The surface that this binder covered consisted mostly of loops, with a few adjoining strand residues, and mixed hydrophobic side chains with polar and charged ones. It belonged to the ferredoxin subunit of nitrite reductase and ring-hydroxylating dioxygenase from Gammaproteobacteria.

Target sequence: MNYYSLEKLINLYDGYRKLFKIDNHNLLLLQLDGQRYLIESRCPHRGHALSTADMEGDQIVCPLHGYRFDLRSGALQHFTEEPCRSLRRYDIVDRDNELGVVLDN

The binder was an 89-residue helical minibinder that began as: GLFEYLLRQVQYYFEEFQRNFRRLQQAGREIHRLEARLARLRAEGNRELYEQALRQLRQEEQEEEQQYQIMRQYWLQYKEYRRQLERLQ

Co-folded model of the target and the binder:
Amino acid sequence: MNYYSLEKLINLYDGYRKLFKIDNHNLLLLQLDGQRYLIESRCPHRGHALSTADMEGDQIVCPLHGYRFDLRSGALQHFTEEPCRSLRRYDIVDRDNELGVVLDN
Amino acid sequence: GLFEYLLRQVQYYFEEFQRNFRRLQQAGREIHRLEARLARLRAEGNRELYEQALRQLRQEEQEEEQQYQIMRQYWLQYKEYRRQLERLQ
């Protein structure tokens, strides 16, 4: 389990999104309306990339089939085919001038 | 008759799907909780508690996958009975 630096606070803004590949973890860091989220970068349904997904309120919308996940809980809110597992979320470690994550590799 | 039988199957499998879907979401929350605990234990340097929590996380991830498969089977049965019921109409 190691700490990984992701982004400096001065580089964050609403609309920010960036992919991070750290060992076997594929993560997406987002900021919207002053709130920051760190999630798996691919939809749990069929693995479609979430980096270009729309965000509507507290939900991220997978562009392939319109699956919606609550960004705070990861819970599946809407599905058009079969339901899937929750979206994986990670706690952001907040340091003086940066954000990071602790991952088990 | 056949209609009433299929209707009862549709309802039964949808209810079982819903129950197991809630369990799957609960497993997702537990995984998140365990990951937060691992981060704290690493910061504290408590190796034995960290390794114990890691084993719990791996077990919970396995249980999430099993719960997903159970939920999926109920969903598929629900869809099949619903398809049969719709063909009667």

None of these binders was made or assayed, and every structure and effect on binding is a prediction. Each mutant was built from the best design so far, called the parent, and compared with it.

The first mutant, His32Ala, ranked about level with the starting design and was not kept. It cut an imidazole on the binder's first helix back to a methyl group. Neither design could be placed reliably on the target, so there were no trustworthy contacts to compare.

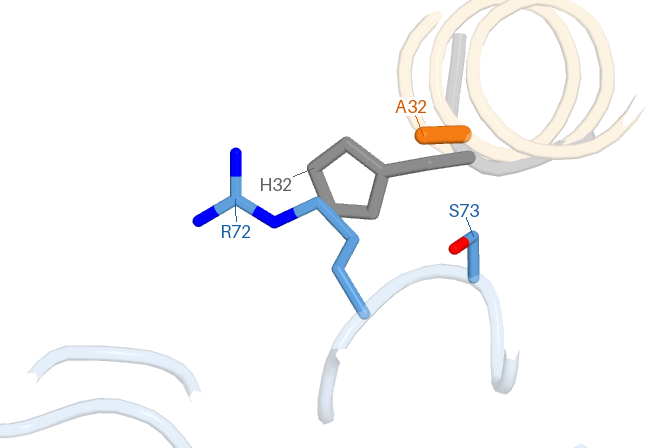
His32Ala near target Arg72 and Ser73, with the parent overlaid on the mutant's pose, the old side chain in gray, the new one in orange and target residues in blue. Here and below, any dashes link polar atoms that lie close in one sampled model; the text goes by what most predictions agree on, which may be fewer bonds.

Phe21Tyr/Arg42Gln/Tyr50Asp ranked lower than the parent. On the first helix it added a hydroxyl to a ring and removed a positive charge, and on the second it exchanged an aromatic residue for an acid. The binding mode remained uncertain, and the loss could not be assigned to any one replacement.

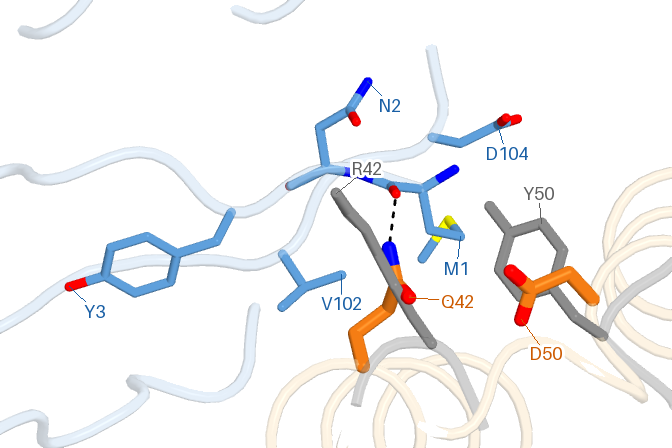
Arg42Gln and Tyr50Asp, with target Met1, Asn2, Tyr3, Val102 and Asp104.

Ala39Gln left predicted binding essentially unchanged. A longer, polar side chain at this point on the first helix did not give the binder a definite position, and the starting design stayed the parent.

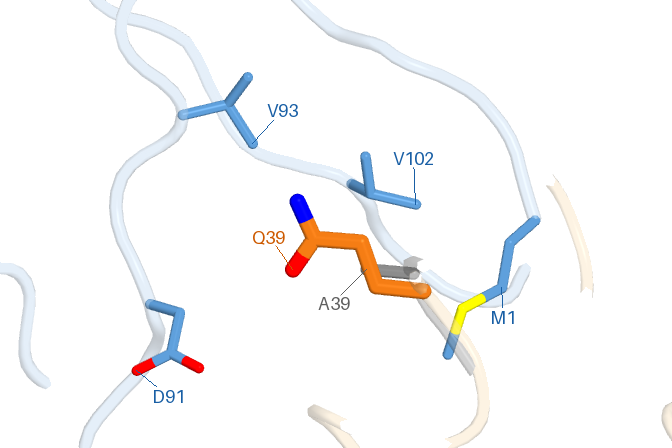
Ala39Gln beside target Met1, Asp91, Val93 and Val102.

Ala36Val/Leu38Val/Leu54Phe was predicted to be tolerated, without any gain. Unlike the parent, this mutant had contacts that could be described: Phe54, on the second helix, lay against target Met1 and Asp104, while the valines on the first helix made no consistent contact. The new packing did not translate into a better rank, and the replacements were dropped.

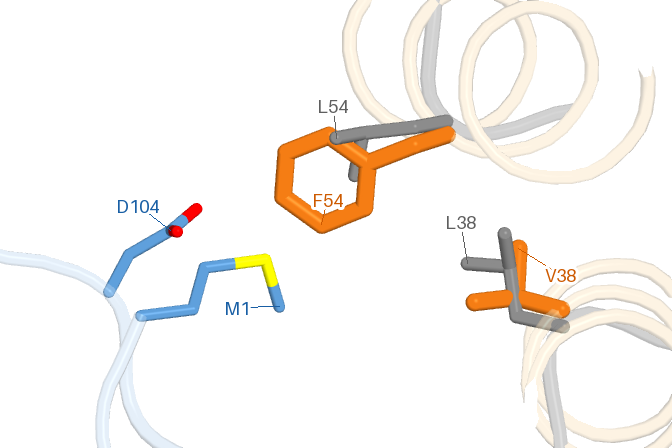
Leu54Phe and Leu38Val with target Met1 and Asp104, the parent superimposed on the mutant's pose.

Gln25Asn was predicted to weaken binding. The replacement kept the amide on the first helix but shortened its reach by one methylene. Asparagine also suits a helix less well than glutamine, which may have mattered, but neither design had a dependable pose from which to read a cause.

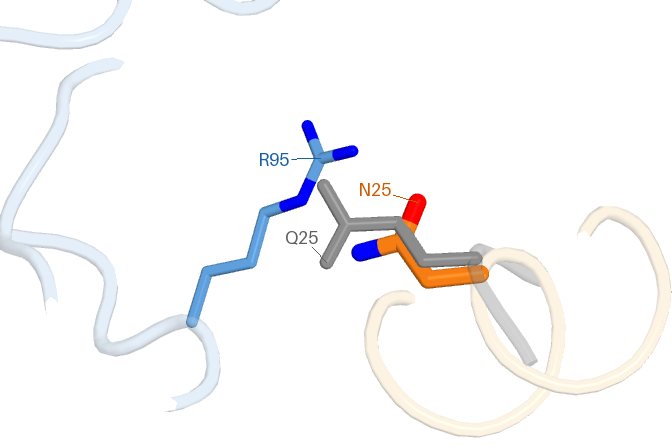
Gln25Asn and target Arg95, with the parent laid over the mutant's pose.

Leu24Ala also ranked lower. It removed most of a hydrophobic side chain from the first helix. With the binder's placement still unresolved, contacts offered no explanation, and the parent was retained.

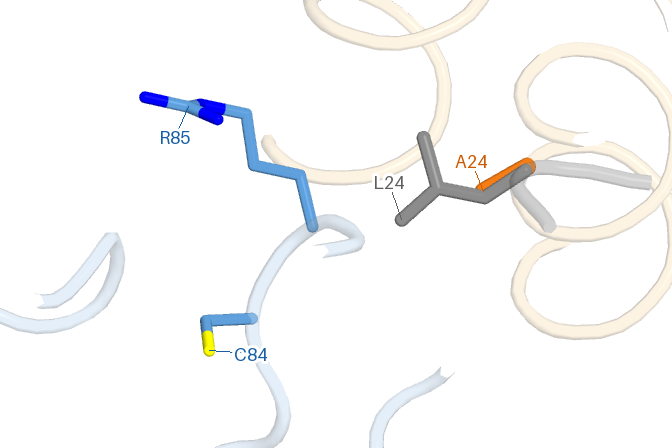
Leu24Ala, shown with target Cys84 and Arg85.

Gly28Ala was predicted to stabilize the complex greatly, and this mutant became the parent. The binder now took up a defined position, with the new methyl group on its first helix resting against target Ala75 in a loop. Alanine probably helped in two ways, by supplying a small nonpolar contact where glycine had no side chain and by favoring the helix more than flexible glycine does.

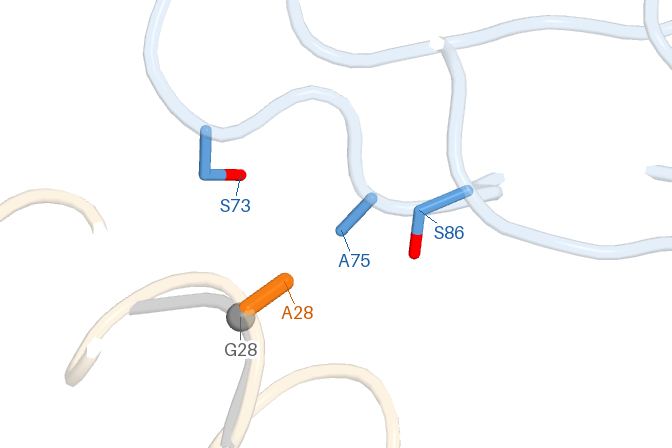
Gly28Ala among target Ser73, Ala75 and Ser86, with the parent superimposed on the mutant's pose.

Tyr68Trp ranked far below this new parent. Tyr68, on the second helix, had lain against target Cys84 and Arg85, and tryptophan kept those neighbors while also reaching target Pro83. The wider contact did not explain the loss, though the bulkier indole may have fitted poorly against the loop.

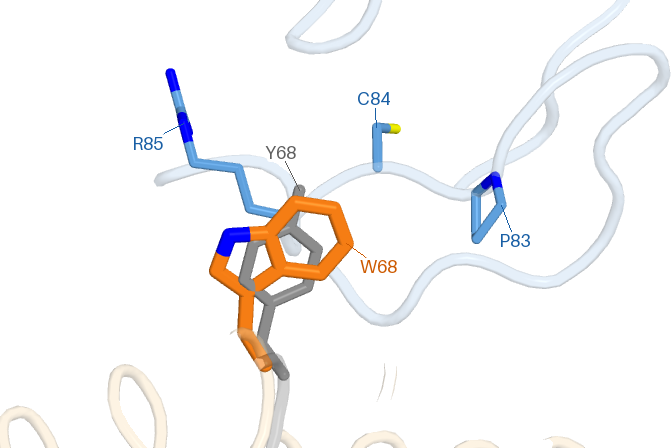
Tyr68Trp next to target Pro83, Cys84 and Arg85.

Arg23Leu/His32Ala/Trp75Tyr made little difference to the ranking and was not carried forward. Binder position 23 had no lasting contact with the target before or after. His32 had touched target Arg72 and Ser73 and hydrogen-bonded to the Arg72 backbone, whereas alanine kept only the Ser73 contact. On the second helix, Tyr75 covered target Phe79, Glu82 and Pro83 as tryptophan had, and added a hydrogen bond to the backbone of target Glu81. Either aromatic residue appeared to suit this patch, although gains and losses among the replacements could have canceled.

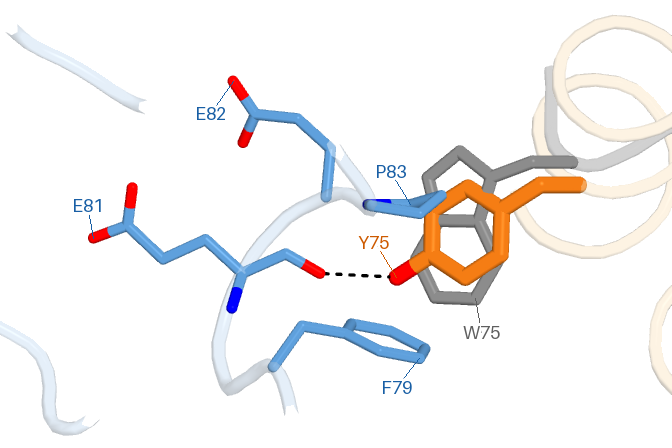
Trp75Tyr with target Phe79, Glu81, Glu82 and Pro83.

Glu64Tyr was predicted to be severely damaging. In the parent, this second-helix glutamate formed a hydrogen bond with target Ser86, and with tyrosine the binder no longer had a well-defined position. Losing that bond, crowding a polar site with a large ring, or both could have been responsible.

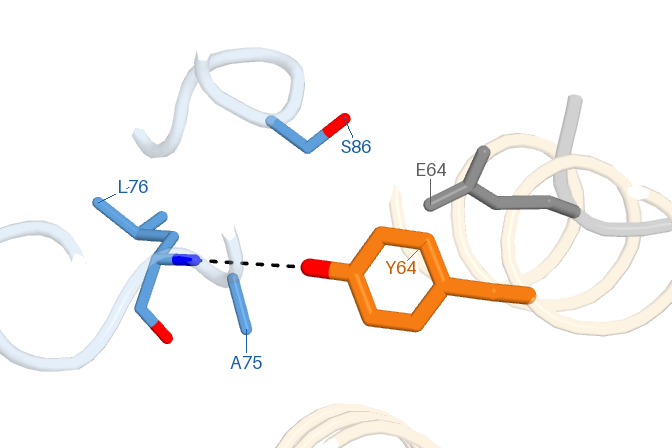
Glu64Tyr near target Ala75, Leu76 and Ser86.

Tyr68Val was predicted to diminish binding sharply. Valine still touched target Cys84 and Arg85, but contacts shifted elsewhere. Binder Phe17 lost target Pro83, while binder Phe21, Tyr50 and Arg72 picked up target Gln77, Met1 and Pro83, respectively. A short, branched side chain may have let the binder settle in a less favorable way. Taken with the tryptophan result, this suggested that position 68 needed something close to tyrosine in size and shape.

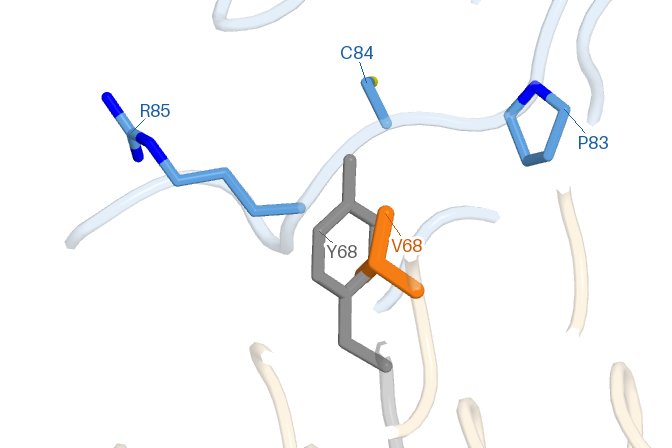
Tyr68Val alongside target Pro83, Cys84 and Arg85.

Phe21Tyr/Ala28Ser/Glu35Val ranked much lower, and its placement on the target became uncertain. All three replacements fell on first-helix residues at the interface. Phe21 had nestled against target Leu76 and Phe79, and Ala28 against target Ala75, so each added hydroxyl may have been costly in nonpolar surroundings. Glu35 had formed a salt bridge with target Arg89 while sitting near the like charge of target Asp91, and valine removed both the attraction and the repulsion. The separate effects could not be untangled.

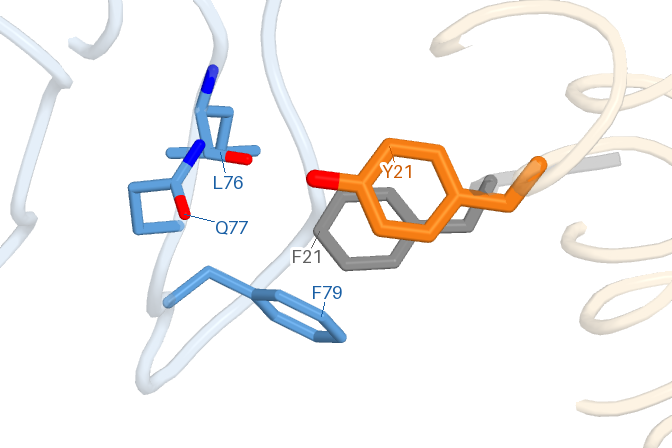
Phe21Tyr with target Leu76, Gln77 and Phe79, the mutant overlaid on the parent's pose.

His32Tyr/Gln66Arg/Met71Lys was predicted to destabilize the complex markedly, and it too lacked a reliable binding mode. Tyrosine put a larger ring where His32 had met target Arg72 and Ser73. On the second helix, lysine put a charge where Met71 had made a hydrophobic contact with target Pro83, while Gln66 had no regular partner on the target. Crowding at position 32 and charge at position 71 were both plausible causes, but neither was tried alone.

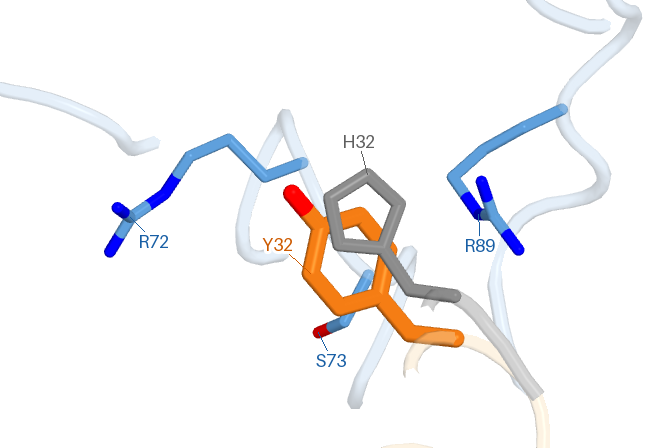
His32Tyr beside target Arg72, Ser73 and Arg89.

Arg29Glu/Glu35Gly/Arg42Trp was predicted to boost binding substantially, and all three replacements joined Ala28 in the parent. Arg42, on the first helix, had made no persistent contact, but tryptophan there lay against target Tyr3, Val93 and Val102, a hydrophobic patch on the strands well suited to a broad ring. Gly35 gave up the salt bridge to target Arg89 but also removed the negative charge near target Asp91, which it only grazed. Position 29 just brushed target Ser73 as either arginine or glutamate, and binder His32 gained a contact with target Arg89. The tryptophan packing seemed the likeliest source of the gain, perhaps aided by relief of charge repulsion, although no mutant isolated either effect.

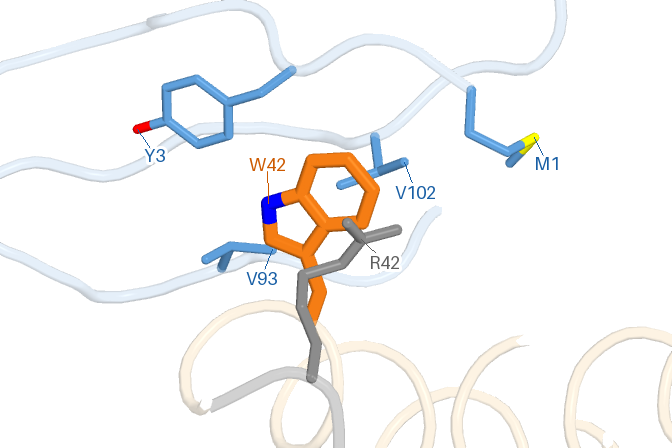
Arg42Trp with target Met1, Tyr3, Val93 and Val102, the parent laid over the mutant's pose.

His32Ala, made in this background, was predicted to strengthen binding and was kept. Histidine had contacted target Arg72, Ser73 and Arg89, with hydrogen bonds to Arg89 and to the Arg72 backbone. Alanine touched only Ser73, so the contacts alone did not account for the improvement. The hydrogen bonds may not have repaid the cost of confining a polar ring between the proteins, and alanine may have steadied a helix that now contained Gly35. The replacement had brought no gain earlier, either alone or in combination, so its value apparently depended on the rest of the binder.

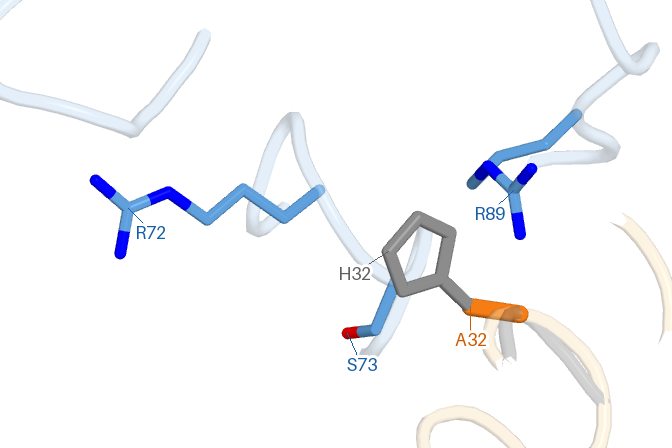
His32Ala, shown with target Arg72, Ser73 and Arg89.

Ala36Lys/Ala39Gly/Tyr68Phe ranked about the same as the parent, which stayed in place. On the first helix, position 36 had only marginal contact with target Asp91 as either alanine or lysine. Ala39 had rested on target Val93, whereas glycine merely skimmed target Ile92 and Val93. Phe68 preserved the packing against target Cys84 and Arg85. Unless the other replacements masked a loss, the six-membered ring mattered more at position 68 than the hydroxyl, in keeping with the poor showing of both valine and tryptophan.

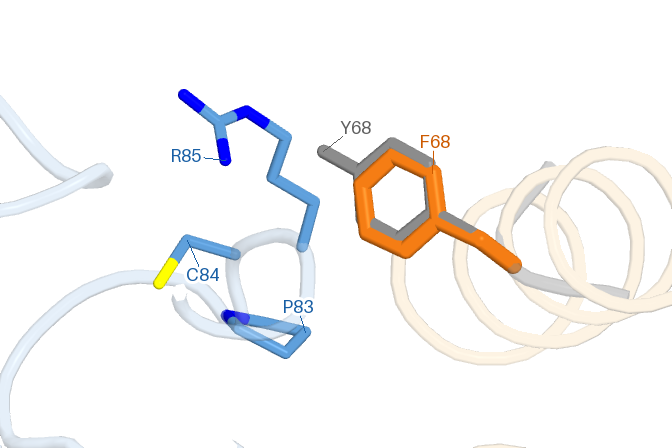
Tyr68Phe near target Pro83, Cys84 and Arg85.

The best design overall carried Gly28Ala/Arg29Glu/His32Ala/Glu35Gly/Arg42Trp. It ranked far higher than the starting design, and its interface was predicted with confidence.

Final sequence: GLFEYLLRQVQYYFEEFQRNFRRLQQAAEEIARLGARLARLWAEGNRELYEQALRQLRQEEQEEEQQYQIMRQYWLQYKEYRRQLERLQ

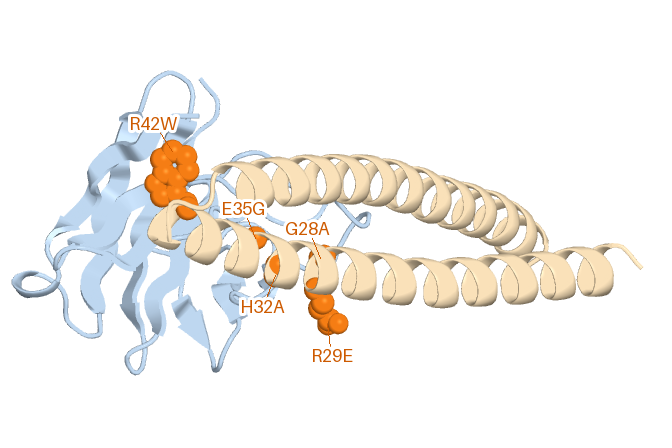
The whole final complex, with the target in pale blue, the binder in pale orange and the side chains that differ from the start as orange spheres.

Overall, the predictions favored a binder that covered the target's loops and also reached the hydrophobic patch on its strands. Along the first helix, this meant small side chains at positions 28 and 32, facing target Ser73 and Ala75, with alanine at 28 the clearest single gain. Aromatic residues flanked them. On one side, Phe17 and Phe21 gathered around target Phe79, and nearby Gln25 hydrogen-bonded to the backbone of target Leu76. On the other, Trp42 covered target Met1, Tyr3, Val93 and Val102, with Ala39 also on Val93. The evidence for Trp42 was shared with Glu29 and Gly35, which arrived alongside it.

Along the second helix, the predictions favored glutamate at 64 to hydrogen-bond with target Ser86, tyrosine or probably phenylalanine at 68 against target Cys84 and Arg85, and tryptophan or probably tyrosine at 75 over target Phe79, Glu82 and Pro83. Met71 on target Pro83, Leu54 on target Met1 and a salt bridge from Arg58 to target Asp104 completed the modelled interface. The predictions argued against glycine at 28, tyrosine at 64 and a much larger or smaller residue at 68. Less certainly, because these were tried only in combination, they also disfavored hydroxyl groups at 21 and 28, a bulky ring at 32 and a positive charge at 71.